# Tuning a minibinder against a phage nuclease

The target is the recombination enhancement, RecA-dependent nuclease from an uncultured Caudovirales phage.

Target sequence: MGLNPLKPIISNGMNGQIMTKDEQKRIRKIAEFGCILCHHQGNTGTPCEIHHIRRAGKRATAPTIGLCPVHHRFHAGIHHLGRKAWELHHSVTEESLLALTEKCLAG

Starting minibinder, 83 residues: MDLKRAFEINEAILEVAEEQGIDLRNVEFSESFLRAIEERAGVKITPEVVKEMKRLKREMAGQDFEEGDLAWDIAEYIVKKQQ

Modelled complex:
Amino acid sequence: MGLNPLKPIISNGMNGQIMTKDEQKRIRKIAEFGCILCHHQGNTGTPCEIHHIRRAGKRATAPTIGLCPVHHRFHAGIHHLGRKAWELHHSVTEESLLALTEKCLAG
Amino acid sequence: MDLKRAFEINEAILEVAEEQGIDLRNVEFSESFLRAIEERAGVKITPEVVKEMKRLKREMAGQDFEEGDLAWDIAEYIVKKQQ
Repeated sequence: MGLNPLKPIISNGMNGQIMTKDEQKRIRKIAEFGCILCHHQGNTGTPCEIHHIRRAGKRATAPTIGLCPVHHRFHAGIHHLGRKAWELHHSVTEESLLALTEKCLAG
Repeated sequence: MDLKRAFEINEAILEVAEEQGIDLRNVEFSESFLRAIEERAGVKITPEVVKEMKRLKREMAGQDFEEGDLAWDIAEYIVKKQQ
């Protein structure tokens, strides 16, 4: 097991599942892009954490978006407010941010 | 429903829980906790409300949920009951 930053080894996913190379590539793109909610608010590039959309996810996998600590874990974060209050507070949905993420990563 | 009021109650529940060192994912609805919420939010928490709070917690208990998920469902119930 060597550390090779140019050729990452397939590892277990966040919930113990093995991530595919496509999922690993997506997560890298999200991390490079930054928080999707900050971007929605006009501020692109804010460093983010990976958030899994479990309530909107399908059986096979939960889709991912990037959220900065403020939007992810702190007082205005989804893990503090909960999904319903968070979506109302920020005037978004996880689904709308997922769609925006897909658009941003495709470009 | 009155979303401004629901947000106020939601925030009161979360603030009281934080101040009392309570994790809402395993909360006991003690008198101290309930009275603090009543005072902070200007609401009345009757035994009927407590029964629903306990039911909501039980409904979520088998799932991966956040403290704010429970707080919001409680706040939503209280606001709807008062309208």

All structures and binding outcomes here are computed predictions rather than measurements.

## Trial 1: E66R

The first change reverses the charge of Glu66, in a binder loop. The parent, meaning the best design so far, has no reliable placement on the target, so this glutamate's contacts are unknown. With E66R, the modelled complex seems more loosely bound. The variant cannot be placed either, leaving no contacts to explain the drop, and the starting design remains the parent.

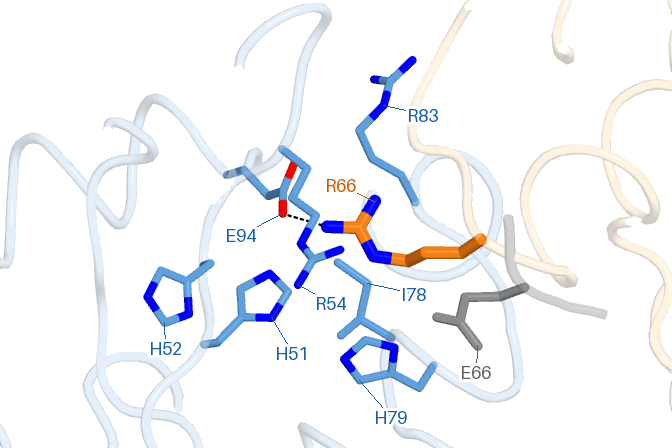
E66R near target Arg54, Ile78 and His79, with the old side chain in gray, the new one in orange and target residues in blue. Dashes in these pictures mark polar contacts in a single prediction; the text follows the consensus of the predictions, so the two can differ.

## Trial 2: D69R

Asp69, in the binder's fourth helix and also without known partners, becomes arginine. The D69R variant looks like a worse binder than the parent in the prediction. Its position remains uncertain. Both swaps from acid to arginine have hurt, which may mean that the target disfavors positive charge on this stretch.

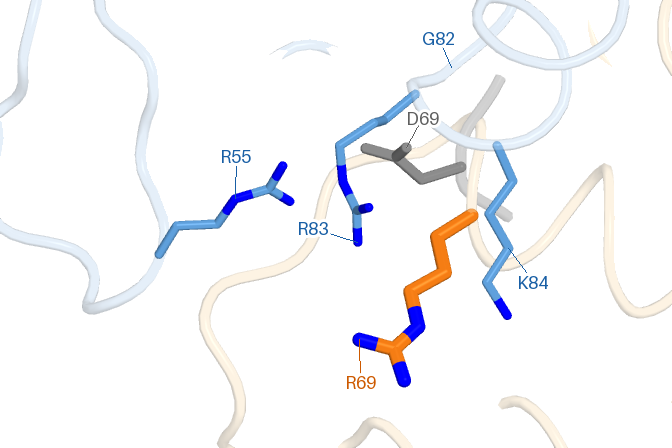
D69R beside target Arg55, Arg83 and Lys84.

## Trial 3: G68I

Gly68, in the same binder helix and with no assignable contacts, gains a branched hydrophobic side chain. Introducing G68I lowers the binder's predicted affinity for the target. No dependable arrangement emerges, so it is only a guess that isoleucine needs more room than this spot offers.

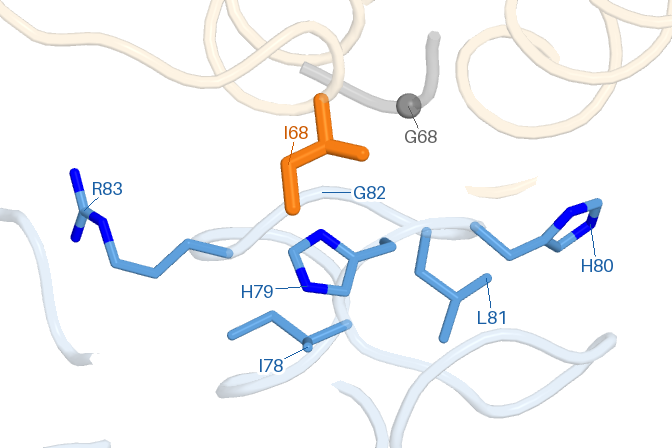
G68I with target His80, Leu81 and Gly82.

## Trial 4: L3E+D69E

Leu3 in the binder's first helix becomes acidic, while Asp69 grows by one carbon. Neither has established target contacts. Put simply, L3E+D69E is expected to make this binder stick less tightly. The binding mode is still unresolved, and the loss cannot be assigned to either change.

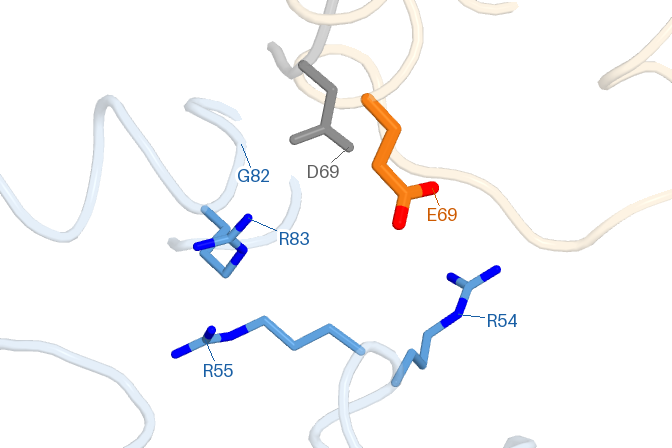
D69E near target Arg54, Arg55 and Arg83.

## Trial 5: E11D+E18L

Two glutamates in the binder's first helix, both with unknown partners, change together: Glu11 shortens and Glu18 turns hydrophobic. Following E11D+E18L, the binder is predicted to hold the target less tightly. There is again no trustworthy interface to interpret, and the starting design stays.

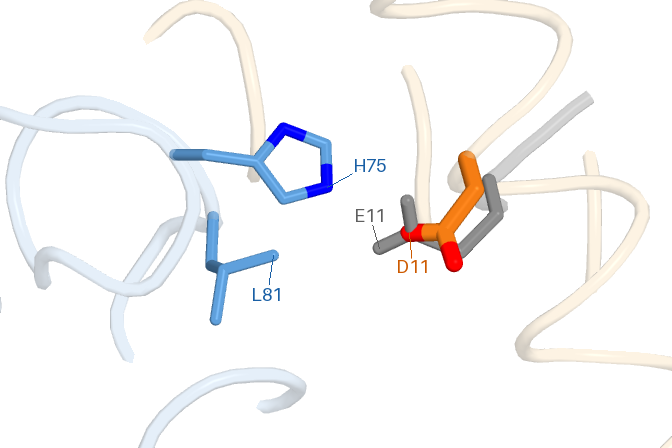
E11D with target His75 and Leu81.

## Trial 6: E66D+D73E

The binder's loop residue Glu66 shortens, and Asp73 in its fourth helix lengthens. Both keep their charge, and neither has defined contacts in the parent. With E66D+D73E, the modelled complex seems more tightly bound.

The binder now settles into a credible position. Its Asp66 forms a salt bridge with target Arg54, and both hydrogen-bonds to and rests against target His79. Its Glu73 lies along target Lys84 and pairs with that charge. The new lengths probably present the acids better to this basic surface, although this trial cannot divide the credit. Both changes carry forward.

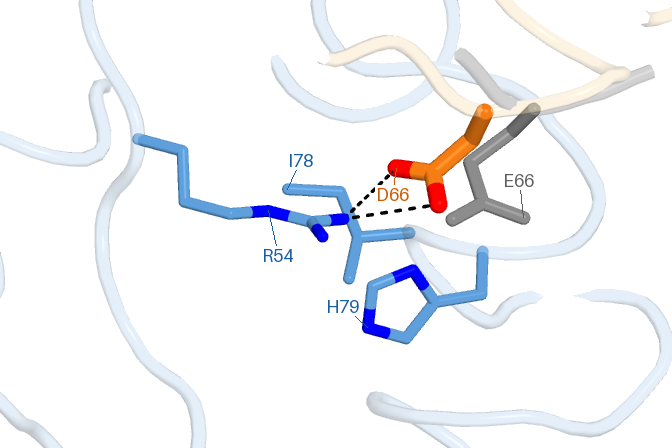
E66D beside target Arg54, Ile78 and His79.

## Trial 7: E11T+G68N

Binder Glu11, which hydrogen-bonds to target His80, becomes threonine. Binder Gly68, which just brushes target His80, Leu81 and Gly82, becomes asparagine. The E11T+G68N variant looks like a far worse binder than the parent in the prediction. It no longer docks reliably. A lost hydrogen bond, crowding at position 68, or both could be responsible.

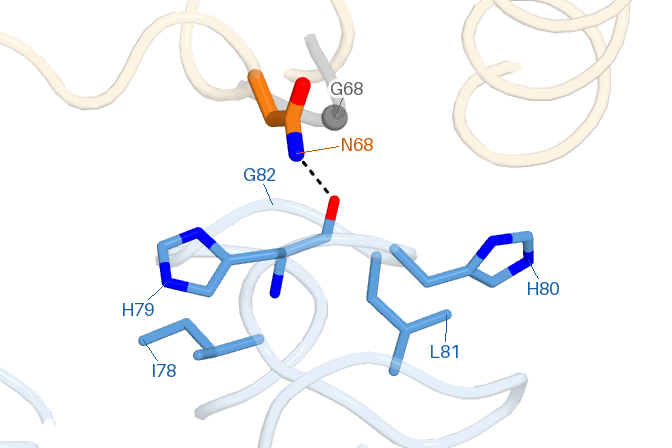
G68N among target His80, Leu81 and Gly82.

## Trial 8: L14R+D66E

Leu14, in the binder's first helix, rests on target His80 and becomes arginine. Binder Asp66, the partner of target Arg54 and His79, returns to glutamate. Introducing L14R+D66E lowers the predicted affinity, and the binder's placement becomes uncertain. A charged side chain may be a poor substitute for leucine's packing, and the longer acid may fit less well, but their effects are entangled.

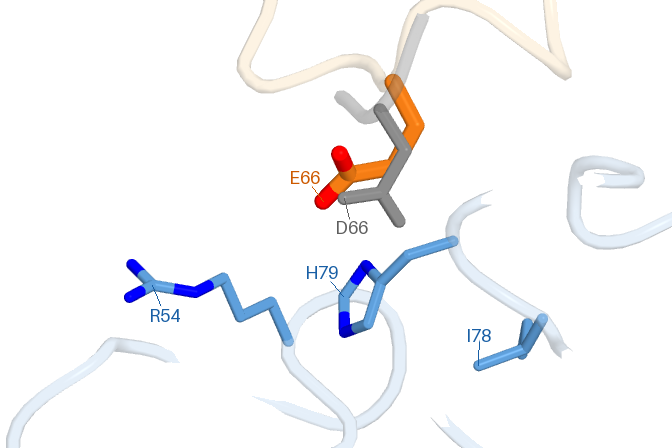
D66E with target Arg54, Ile78 and His79.

## Trial 9: E11L+G68A

Leucine replaces binder Glu11, the hydrogen-bond partner of target His80, and alanine replaces binder Gly68, which grazes target His80 through Gly82. Put simply, E11L+G68A is expected to make the binder stick much less tightly. The defined interface disappears. Leucine's side chain cannot hydrogen-bond, and even a methyl group might crowd position 68. As in trial 7, either site could account for the loss.

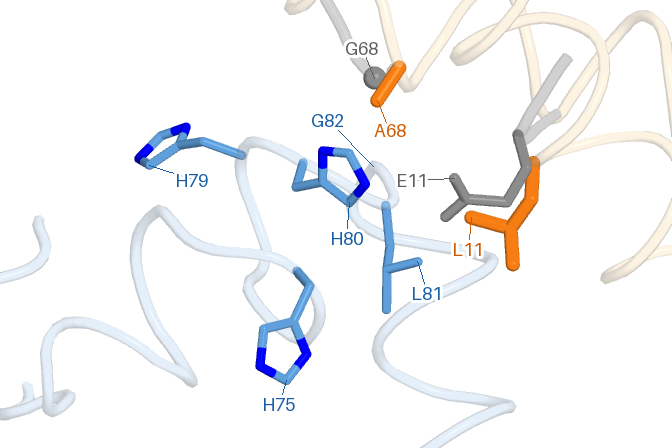
G68A and E11L near target His75, His80, Leu81 and Gly82.

## Trial 10: D64E

Asp64, in the binder's loop, lies against target Arg54 and is lengthened to glutamate. Following D64E, the binder is predicted to hold the target about as tightly as the parent does. Glu64 leans on the same arginine, suggesting that this position accepts either length of acid. The parent keeps Asp64.

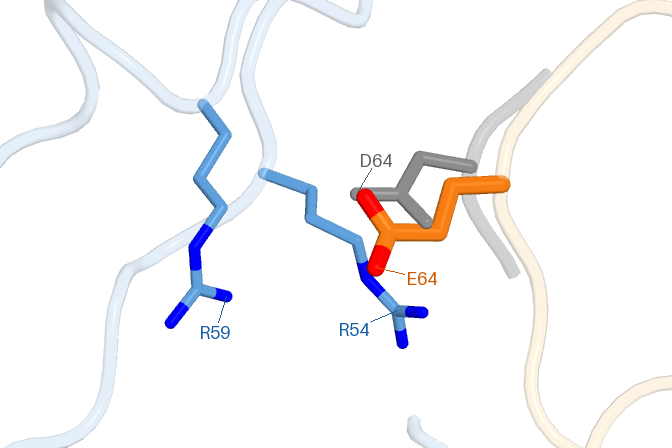
D64E beside target Arg54 and Arg59.

## Trial 11: N10H

Asn10, in the binder's first helix, makes only glancing contact with target Leu81 and becomes histidine. With N10H, the modelled complex seems much more tightly bound.

His10 packs against target Leu81 and hydrogen-bonds to its backbone, while binder Phe7 gains contact with target Leu88. Histidine's compact ring offers both a flat face and a hydrogen-bond donor, which probably suits a hydrophobic side chain next to an accessible backbone. N10H joins E66D and D73E in the parent.

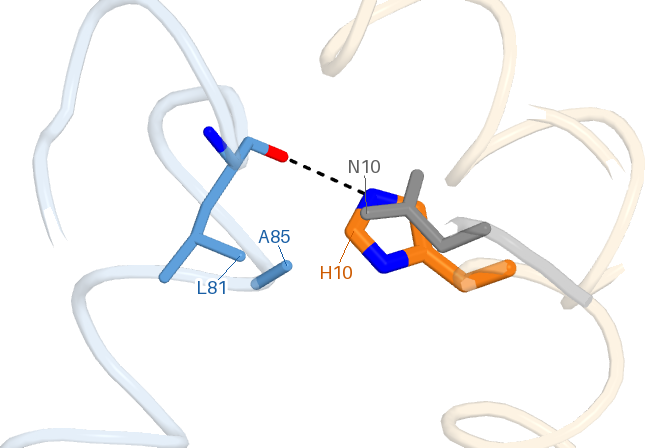
N10H with target Leu81 and Ala85.

## Trial 12: F7L

Phe7, in the binder's first helix, sits against Ala85, Leu88 and His89 on a target helix. It becomes leucine. The F7L variant looks like neither a better nor a worse binder than the parent in the prediction. Leu7 keeps target Ala85 and Leu88 but loses His89, and binder Leu3 now reaches Leu88, perhaps compensating. Phe7 stays.

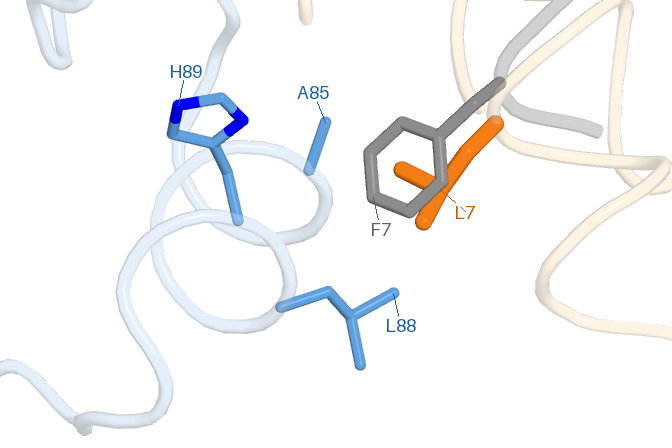
F7L facing target Ala85, Leu88 and His89.

## Trial 13: D66T

Neutral threonine replaces binder Asp66, which pairs with target Arg54 and hydrogen-bonds to target His79. Introducing D66T lowers the predicted affinity. Thr66 still rests on His79, but the salt bridge and hydrogen bond are gone. Because this change comes alone, it is the clearest sign that aspartate's polar interactions matter here.

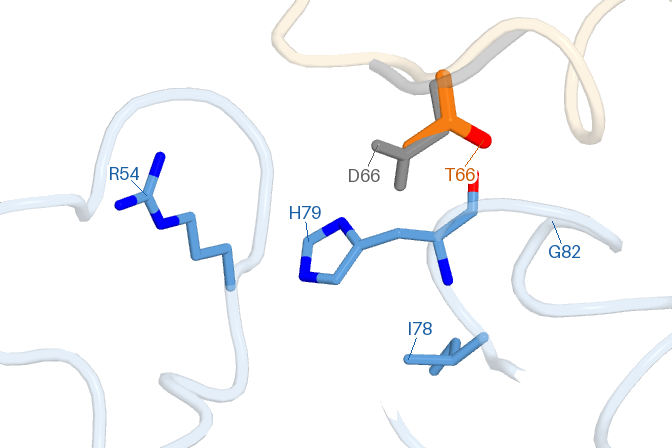
D66T near target Arg54, Ile78 and His79.

## Trial 14: L14D+D66N

Binder Leu14, which lies against target His80, becomes aspartate. Binder Asp66, engaged with target Arg54 and His79, becomes its neutral counterpart, asparagine. Put simply, L14D+D66N is expected to make the binder stick far less tightly.

Asp14 hardly reaches His80. Asn66 stays against His79 and hydrogen-bonds to the backbone of target Ile78, but forms no salt bridge. Lost packing and lost charge pairing may both contribute.

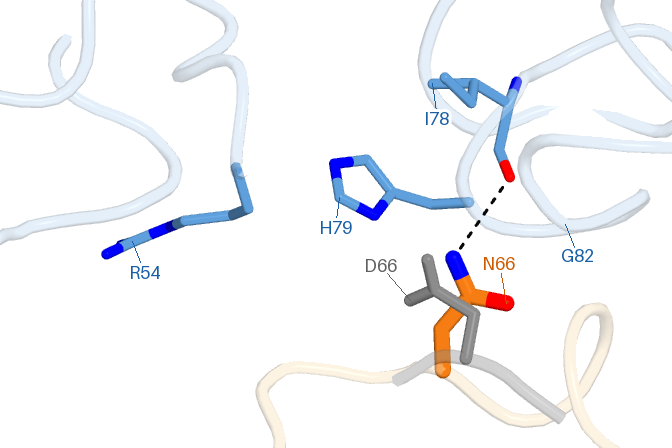
D66N beside target Arg54, Ile78 and His79.

## Trial 15: H10Y

Binder His10, which contacts target Leu81 and bonds to its backbone, becomes the larger tyrosine. Following H10Y, the binder is predicted to hold the target much less tightly.

Tyr10 still hydrogen-bonds to that backbone, but its packing moves to target Ala85, and binder Leu14 loses its contact with target His80. The longer side chain probably shifts how the first helix sits, so keeping the hydrogen bond is not enough.

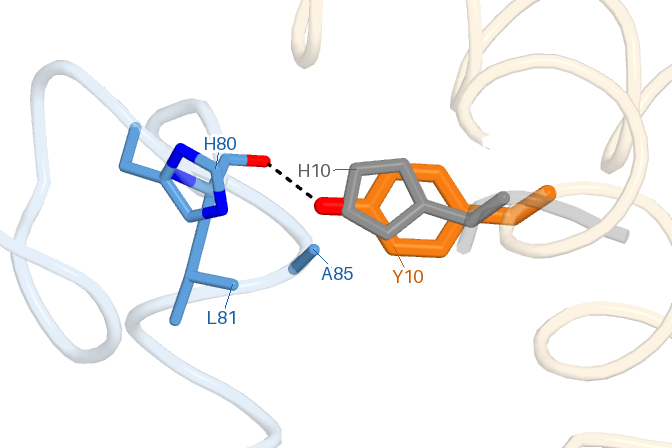
H10Y with target His80, Leu81 and Ala85.

## Trial 16: F7I+I37A

Isoleucine replaces binder Phe7, which covers target Ala85, Leu88 and His89. Alanine replaces Ile37 in the binder's second helix, which has no lasting target contact. With F7I+I37A, the modelled complex seems about as tightly bound. Neither new residue touches the target consistently, so the phenylalanine's packing appears less important than its contacts suggest. The parent is unchanged.

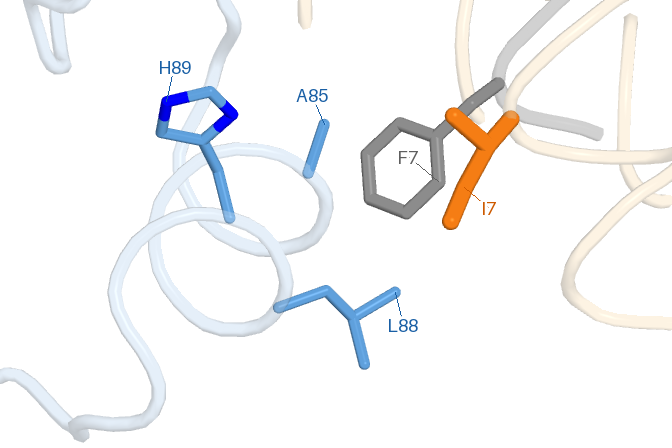
F7I near target Ala85, Leu88 and His89.

## Trial 17: D66E+E73D

Binder Asp66 and Glu73, salt-bridged to target Arg54 and Lys84 respectively, revert to their starting identities. The D66E+E73D variant looks like a worse binder than the parent in the prediction.

Asp73 still pairs with Lys84. Glu66 keeps the hydrogen bond and packing with target His79 but loses the bridge to Arg54. That points to length at position 66 as the likelier cause, though the paired changes leave it unproven.

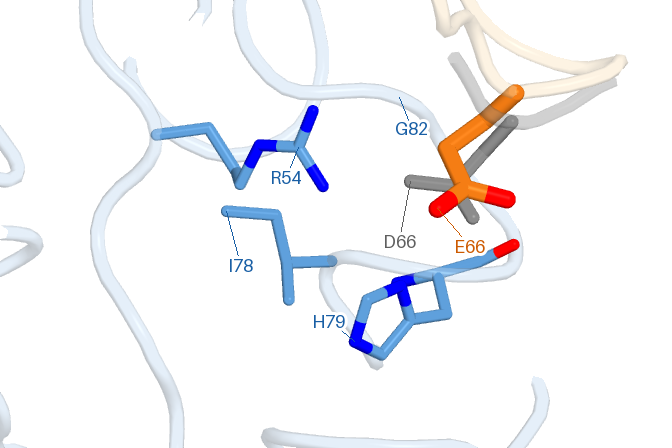
D66E among target Arg54, Ile78, His79 and Gly82.

## Trial 18: F7V+D66H

Binder Phe7, set against target Ala85, Leu88 and His89, shrinks to valine. Binder Asp66, the partner of target Arg54 and His79, becomes histidine. Introducing F7V+D66H lowers the predicted affinity.

His66 hydrogen-bonds to Arg54 and nestles among target Arg54, Ile78, His79 and Gly82, while binder Glu67 gains a backbone-to-backbone hydrogen bond with His79. However, Val7 only skims target Leu88, and binder Trp72 loses its packing there. The added contacts apparently fail to offset the missing salt bridge, the reduced hydrophobic packing, or both.

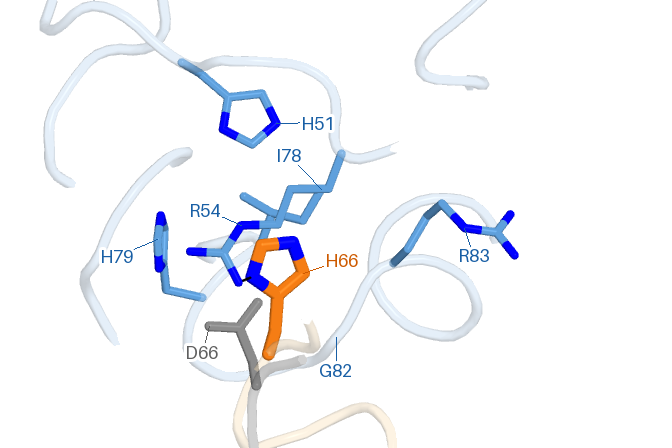
D66H with target Arg54, Ile78, His79 and Gly82.

## Trial 19: L14M+D66A

Methionine replaces binder Leu14 against target His80, and alanine replaces binder Asp66 beside target Arg54 and His79. Put simply, L14M+D66A is expected to make the binder stick far less tightly.

Met14 still meets His80 and Ala66 still meets His79, but the aspartate's salt bridge and hydrogen bond are lost. That is the most visible explanation, although methionine may carry a cost of its own.

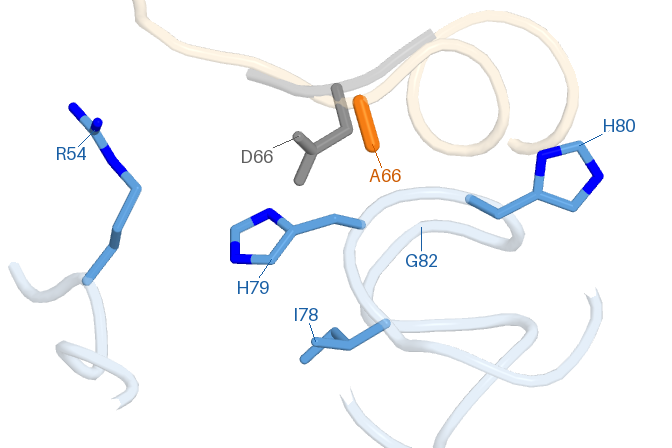
D66A near target Arg54, His79 and His80.

## The best design and what the target wants

The best design comes from trial 11 and carries N10H+E66D+D73E. It is predicted to bind far better than the starting design, with a well-defined interface.

Final sequence: MDLKRAFEIHEAILEVAEEQGIDLRNVEFSESFLRAIEERAGVKITPEVVKEMKRLKREMAGQDFDEGDLAWEIAEYIVKKQQ

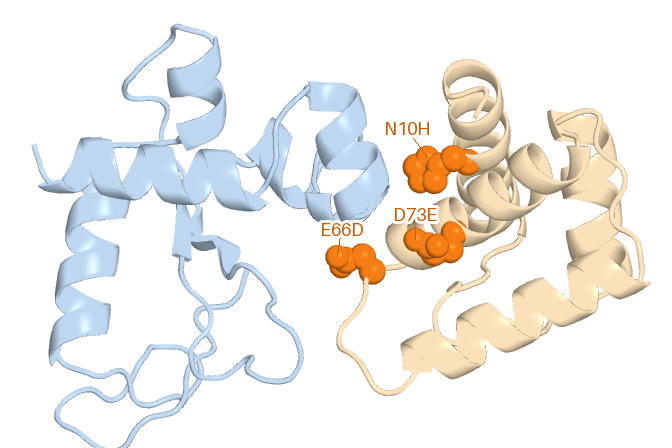
The whole final complex, with the target in pale blue, the binder in pale orange and the side chains of N10H, E66D and D73E as orange spheres.

The predictions favor acidic side chains facing the target's basic residues. Binder Asp66 and Asp69 pair with target Arg54, binder Asp64 with target Arg59, and binder Glu73 with target Lys84. Position 66 appears to need both the charge and the short reach of aspartate, since no replacement shows its salt bridge. Position 64 accepts either acid, and either can reach Lys84 from position 73.

They also favor a close fit around target His80 and Leu81. Histidine at binder position 10 combines a backbone hydrogen bond with packing, and binder Leu14 supplies a hydrophobic contact beside it. Binder Phe7 and Trp72 cover target Ala85 and Leu88, although position 7 tolerates leucine and apparently isoleucine.

The models argue against tyrosine at binder position 10, arginine at 69 and replacing Asp66. Less certainly, because the evidence comes mostly from paired changes, they favor keeping binder Glu11 and Gly68 and avoiding a charge at position 14.